# Shaping a nanobody against YtkD

The target is YtkD, a nucleoside triphosphatase from Bacillales. The site consists mostly of strands and adjoining loops, where acidic side chains lie beside hydrophobic ones.

Target sequence: MKQFLDDHGKKVELAFSKNAFAEEARHVLVLCQYDGNWLLTKHKKRGLEFPGGKREAGETIEDAARREAFEETGAAFDQLEHIAEYKVTEEKGSFVKAVFWGRVKNMEKSDSYFETNGPVLVDGDLLHLRFGPEYSFIMKDQVVQECIKYIQQQQKE

Starting nanobody sequence: QWQLVESGGGLVQAGGSLRLSCTASGFTLSTYAVGWYRQTAGNEREWVAFISTGGSTNYADSVKGRFTISRDNAKNTVYLQMNSLKPEDTAVYYCAASRAVGGVLLLSKRYWGQGTPVTVSS

Nothing here was measured; all structures and binding outcomes are computed predictions. Numbering runs sequentially along each chain rather than by an antibody scheme. Target residues are marked as such, and all others belong to the binder. Each variant is built on, and compared with, the template, meaning the best design so far.

## CDR2 and the CDR3 strand

Is the Asn58Asp/Gly103Ile/Val104Thr variant predicted to bind more tightly than the template?

Result: No; predicted binding is far weaker. In the template, CDR2's Asn58 rests against target Gly36. In CDR3, Gly103 hydrogen-bonds backbone to backbone with target Asp123, and Val104 touches target Val120. The variant has no reliable placement, and no single substitution can be blamed.

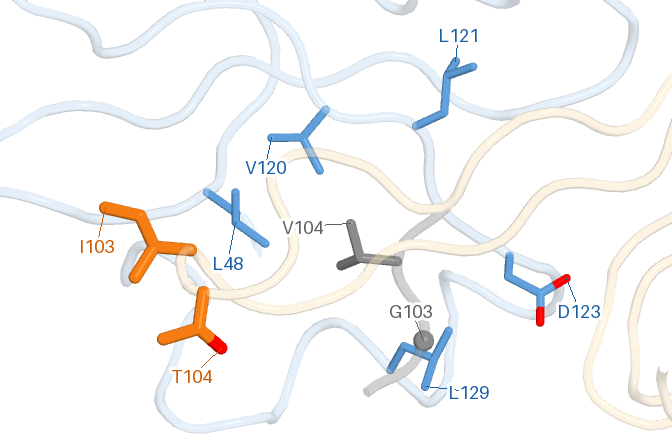
Gly103Ile/Val104Thr overlaid on the template's pose near target Val120 and Asp123, with old side chains gray, new ones orange and target residues blue. Here and below, any dashes link polar atoms that lie close in one sampled model; the text follows the consensus of the predictions, so the two can differ.

Is it true that Asn58Ser/Leu107Asn would leave modelled binding unaffected?

Result: No, it would drop sharply. CDR3's Leu107 lies against target Leu121, a hydrophobic pairing that polar asparagine should suit poorly, while serine shortens the side chain beside target Gly36. Either could matter, since the variant's pose is uncertain.

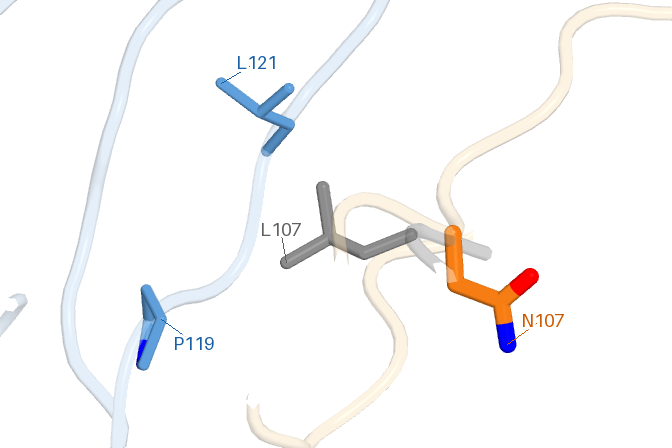
Leu107Asn beside target Pro119 and Leu121.

What is the expected outcome of Leu105Tyr?

Result: Probably diminished binding. CDR3's Leu105 pairs its backbone with target Leu121 and nestles against that residue and target Asp123. With tyrosine, no dependable pose emerges; perhaps the long, rigid ring fits this space poorly.

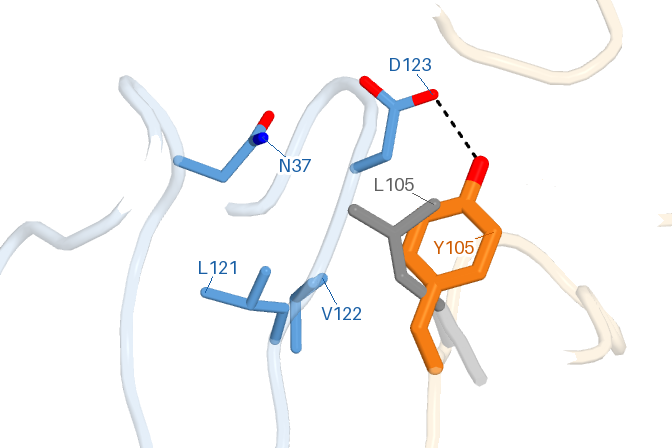
Leu105Tyr among target Asn37, Leu121, Val122 and Asp123.

Is Thr53His/Gly103Glu predicted to be tighter, looser or the same?

Result: Much looser, as modelled. CDR2's Thr53 hydrogen-bonds to target Asp123 through both backbone and side chain. Histidine removes the hydroxyl, and glutamate puts a negative charge near the same aspartate. Both are plausible costs, though the variant cannot be placed with confidence.

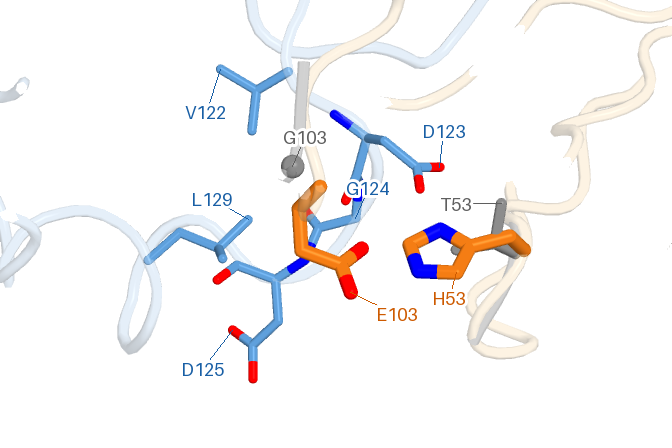
Thr53His/Gly103Glu overlaid on the template's pose near target Asp123 and Asp125.

Should Asn58Tyr/Gly103Asn/Val104Arg make the binder stickier?

Result: No, it is predicted to be far less sticky. Larger side chains replace those meeting target Gly36, Asp123 and Val120. Crowding is possible, but without a trustworthy pose the cause stays open.

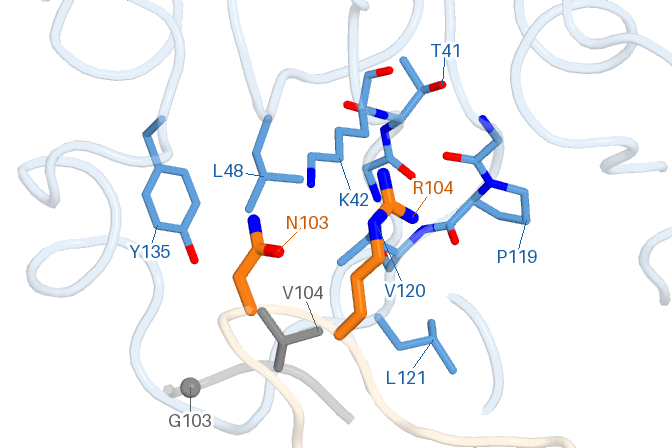
Gly103Asn/Val104Arg overlaid on the template's pose near target Leu48, Val120 and Tyr135.

## Along CDR3

Is Ser108Tyr expected to bind more tightly than the template?

Result: Yes, predicted binding is tighter. Ser108 has no steady partner, whereas tyrosine reaches target Lys109. An aromatic ring can lie along lysine's hydrocarbon stem, which may explain the gain. This variant becomes the template.

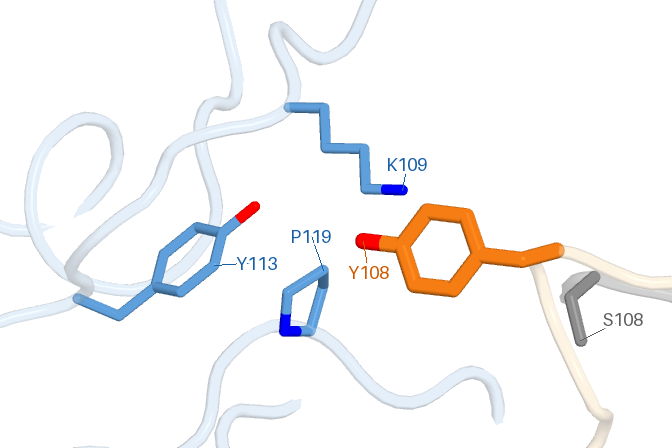
Ser108Tyr near target Lys109, Tyr113 and Pro119.

Would Val104Tyr/Leu105Ile leave computed binding unaffected?

Result: No, it would fall steeply. The template's valine and leucine sit along the target strand at Val120 and Leu121. The variant adds a large ring and moves a branch closer to the paired backbone. Its position is unresolved, and the two effects cannot be separated.

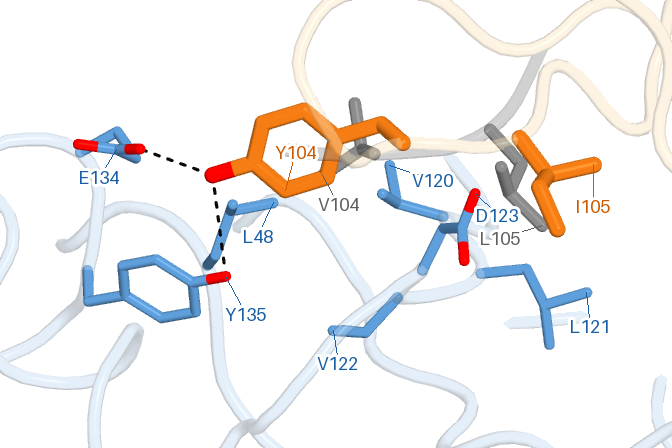
Val104Tyr/Leu105Ile near target Leu48, Val120 and Leu121.

What outcome is expected from Thr53Ile/Val104Trp/Leu105Ile?

Result: Probably greatly diminished binding. Ile53 lacks the hydroxyl that bonds to target Asp123, and tryptophan may be too bulky beside target Val120. These are inferences from the template, as the variant finds no convincing pose.

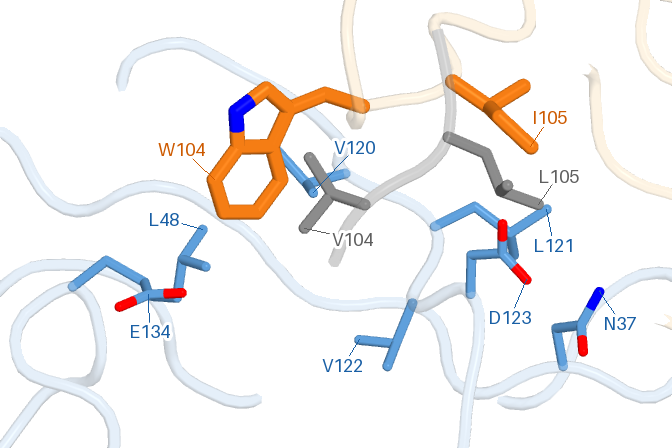
Val104Trp/Leu105Ile near target Val120, Leu121 and Asp123.

## The target's aspartate loops

What is the predicted verdict on Phe50Asn/Ala100Ser/Leu105Ile: tighter, looser or the same?

Result: Much tighter, by prediction. In CDR2, Phe50 leans on target Asn37, while its replacement hydrogen-bonds to the backbone of target Asp35. CDR3's Ser100 adds a hydrogen bond to target Asp123, which alanine only touches. Ile105 keeps the backbone pairing and also reaches target Val122.

Nearby, Asn58 gains a hydrogen bond to target Asn37, and framework Trp47 loses its bond to target Asp35. Small hydrogen-bond donors seem to suit these acidic loops, although the gain belongs to the set, and all three substitutions enter the template. Because isoleucine is acceptable here, suspicion for the previous two losses shifts toward its companions.

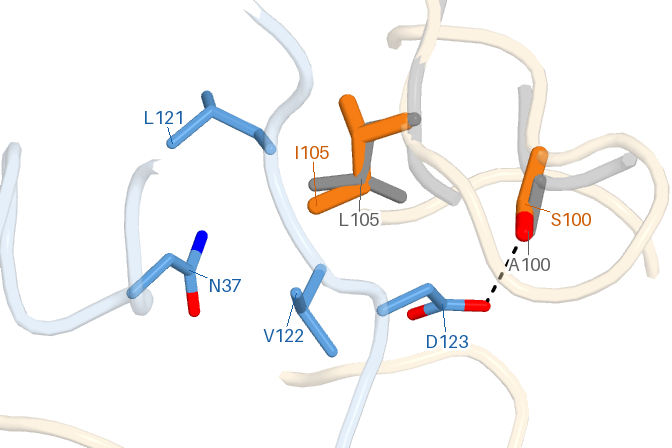
Ala100Ser/Leu105Ile near target Leu121, Val122 and Asp123.

Should Asn50Tyr/Thr53His make the binder stickier?

Result: No, it is modelled as much less sticky. Tyr50 trades the bond to target Asp35 for bonds to target Asn37 and Asp123. His53 still bonds to target Asp123, but no longer through its backbone. Asn58 loses its bond to target Asn37, Ile105 leaves target Val122, and Tyr108 leaves target Lys109. The larger rings may make their own bonds at the expense of the wider fit.

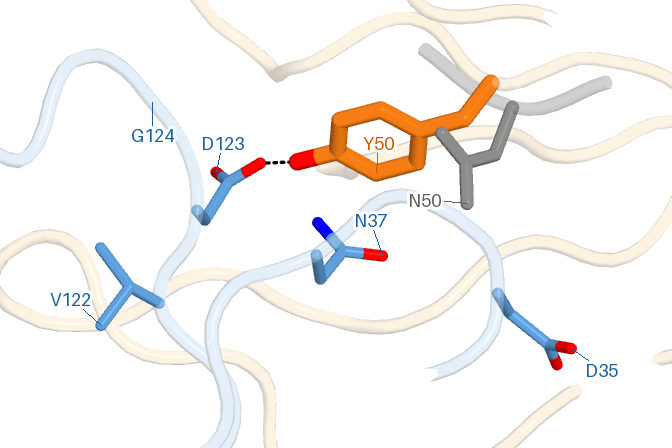
Asn50Tyr near target Asp35, Asn37 and Asp123.

## The flanks of the CDR3 strand

Is Leu106Asp/Tyr108Trp predicted to bind more tightly than the template?

Result: Yes, modelled binding tightens. Where tyrosine meets only target Lys109, tryptophan spreads across target Met107, Glu108 and Lys109. Position 106 has no steady contact before or after. Arg110 gains a salt bridge to target Asp35, while Ile105 slips away from target Val122 and Asp123. The broader ring is a plausible cause, but Asp106 could act indirectly. Both are carried forward.

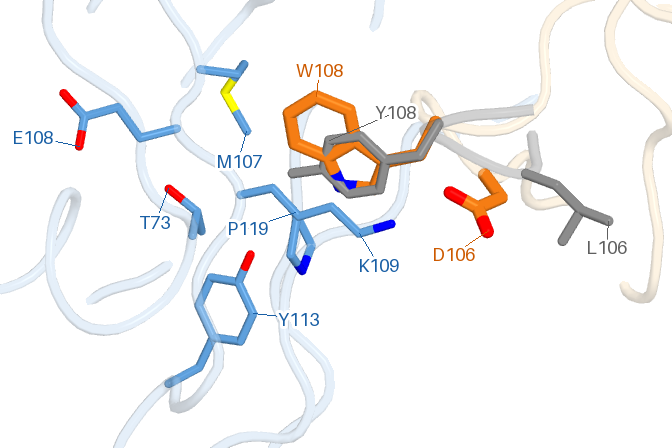
Leu106Asp/Tyr108Trp near target Met107, Glu108 and Lys109.

Is it true that Gly102Lys would leave predicted binding unaffected?

Result: Yes, essentially unaffected. CDR3's Gly102 only grazes target Glu134, and lysine forms a salt bridge with it. The cost of shedding water and restraining a flexible chain may cancel the attraction. The template keeps glycine.

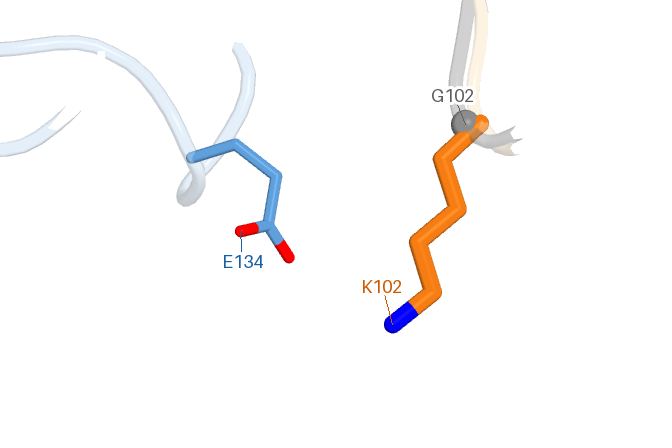
Gly102Lys beside target Glu134.

## Around target Asn37 and Asp123

What is the expected outcome of Asn50Phe?

Result: Probably diminished binding. Restoring phenylalanine brings back its contact with target Asn37, along with the packing of framework Tyr37 and the hydrogen bond of Trp47 at target Asp35. However, the bonds from Asn50 to target Asp35 and from Asn58 to target Asn37 disappear. This lone substitution shows a predicted preference for Asn50, probably through that polar network.

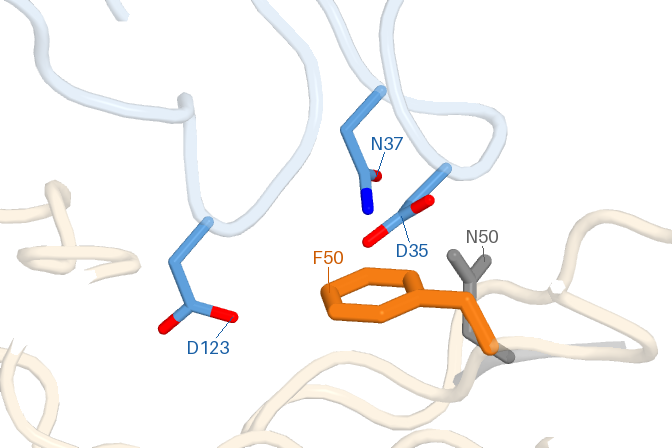
Asn50Phe near target Asp35, Asn37 and Asp123.

Is Gly103Phe/Ile105Arg computed to be tighter, looser or the same?

Result: Far looser, in the prediction. Both positions keep their backbone bonds. Phe103 also presses against target Asp123, Gly124 and Leu129, while Arg105 bonds to target Asn37 and forms a salt bridge with target Asp123. Yet Thr53 loses all contact with that aspartate, suggesting that the newcomers displace a more valuable arrangement.

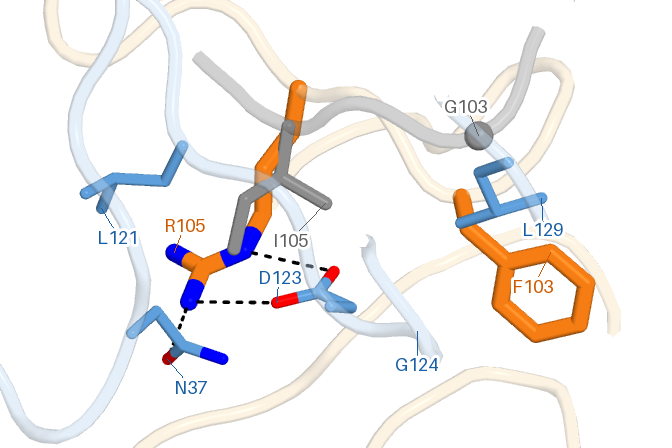
Gly103Phe/Ile105Arg near target Asn37, Asp123 and Leu129.

Should Thr53Lys make the binder stickier?

Result: No, it is predicted to be about equally sticky. Lysine keeps the backbone bond to target Asp123 but gives up threonine's side-chain contacts and forms no salt bridge. Ile105 regains contact with that aspartate, and Asn58 loses its bond to target Asn37. The backbone bond at 53 may therefore matter more than the hydroxyl. Threonine stays.

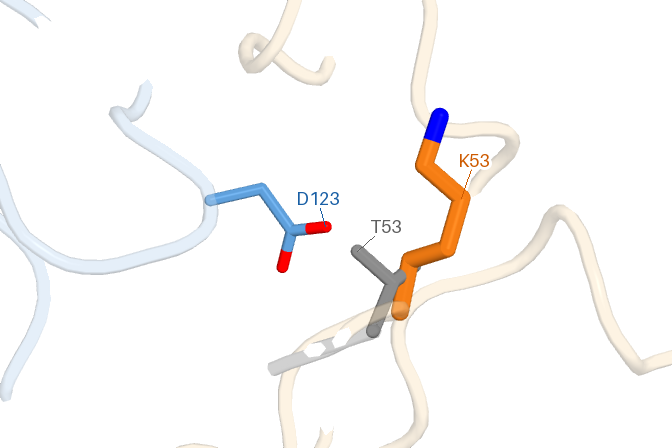
Thr53Lys beside target Asp123.

Is Ala33Leu/Gly103Asn expected to bind more tightly than the template?

Result: No, computed binding is essentially unchanged. Position 33, in CDR1, only skims the target with either residue. Asn103 keeps the backbone pairing, adds a side-chain bond to the backbone of target Asp123 and touches target Leu129. Tyr37, Ile105 and Trp108 gain packing, but Ser52 leaves target Asp123 and Asn58 loses its bond to target Asn37. Gains and losses apparently balance, and the template stands.

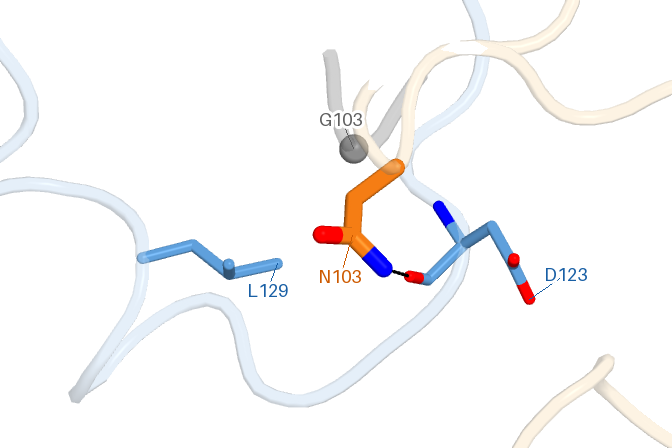
Gly103Asn near target Asp123 and Leu129.

Would Ser52Leu/Ile105Phe/Trp108Asp leave modelled binding unaffected?

Result: No, it would drop. Leu52 touches target Asp123 as serine does, and Phe105 keeps its backbone bond while adding contacts with target Asn37, Val122 and Asp123. Asp108 retains only target Lys109 from tryptophan's patch. Val104 reaches target Leu121, but Leu107 leaves target Pro119 and Asn58 loses its bond to target Asn37. Losing the broad ring is a likely cost, though it is not tested alone.

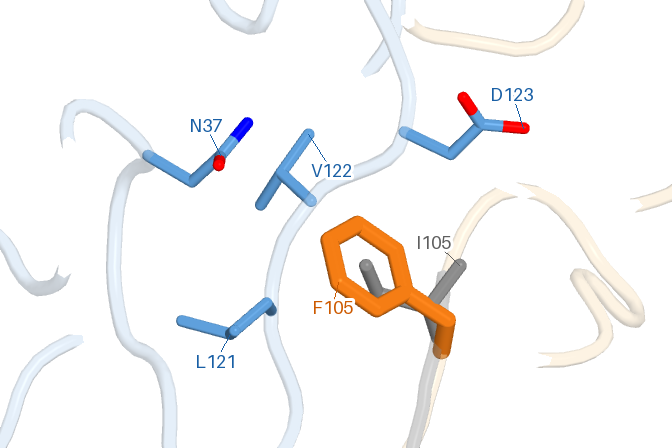
Ile105Phe among target Asn37, Leu121, Val122 and Asp123.

## The whole interface

The best design carries Phe50Asn/Ala100Ser/Leu105Ile/Leu106Asp/Ser108Trp. It is predicted to bind far better than the start, with a confidently modelled interface.

Final sequence: QWQLVESGGGLVQAGGSLRLSCTASGFTLSTYAVGWYRQTAGNEREWVANISTGGSTNYADSVKGRFTISRDNAKNTVYLQMNSLKPEDTAVYYCAASRSVGGVIDLWKRYWGQGTPVTVSS

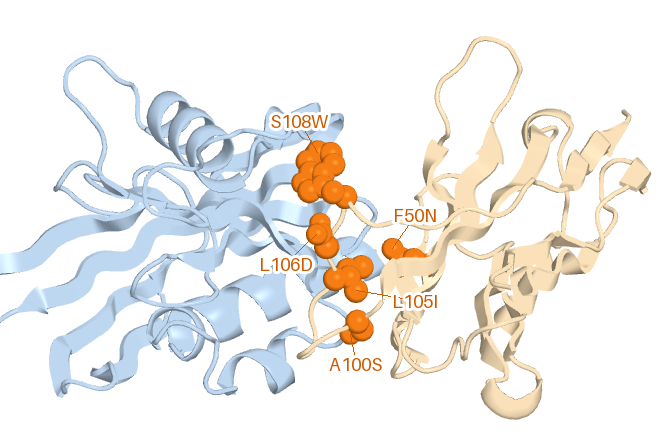
The final complex, with the target pale blue, the binder pale orange and side chains that differ from the start as orange spheres.

The predictions favor a binder that surrounds target Asp123 with small polar residues, here Ser52, Thr53 and Ser100, and keeps the backbone bond from position 53. Asn50 and Asn58 supply hydrogen bonds along target Asp35 to Asn37, supported by Tyr37, Trp47 and Arg110. Framework Asp61 and Lys64 reach target Arg103 and Gln155, though their importance is untested.

In CDR3, they favor backbone pairing from positions 103 and 105 to target Asp123 and Leu121, aliphatic side chains at 104, 105 and 107, and a broad aromatic at 108. They disfavor rings at 50 and tyrosine at 105. Replacing Asn58, Val104 or Leu107, or putting histidine at 53 or arginine at 105, also looks risky, although that evidence comes only from combined substitutions. Extra contacts and positive charge do not by themselves improve predicted binding, so additions are best placed where they leave the network around target Asp123 intact.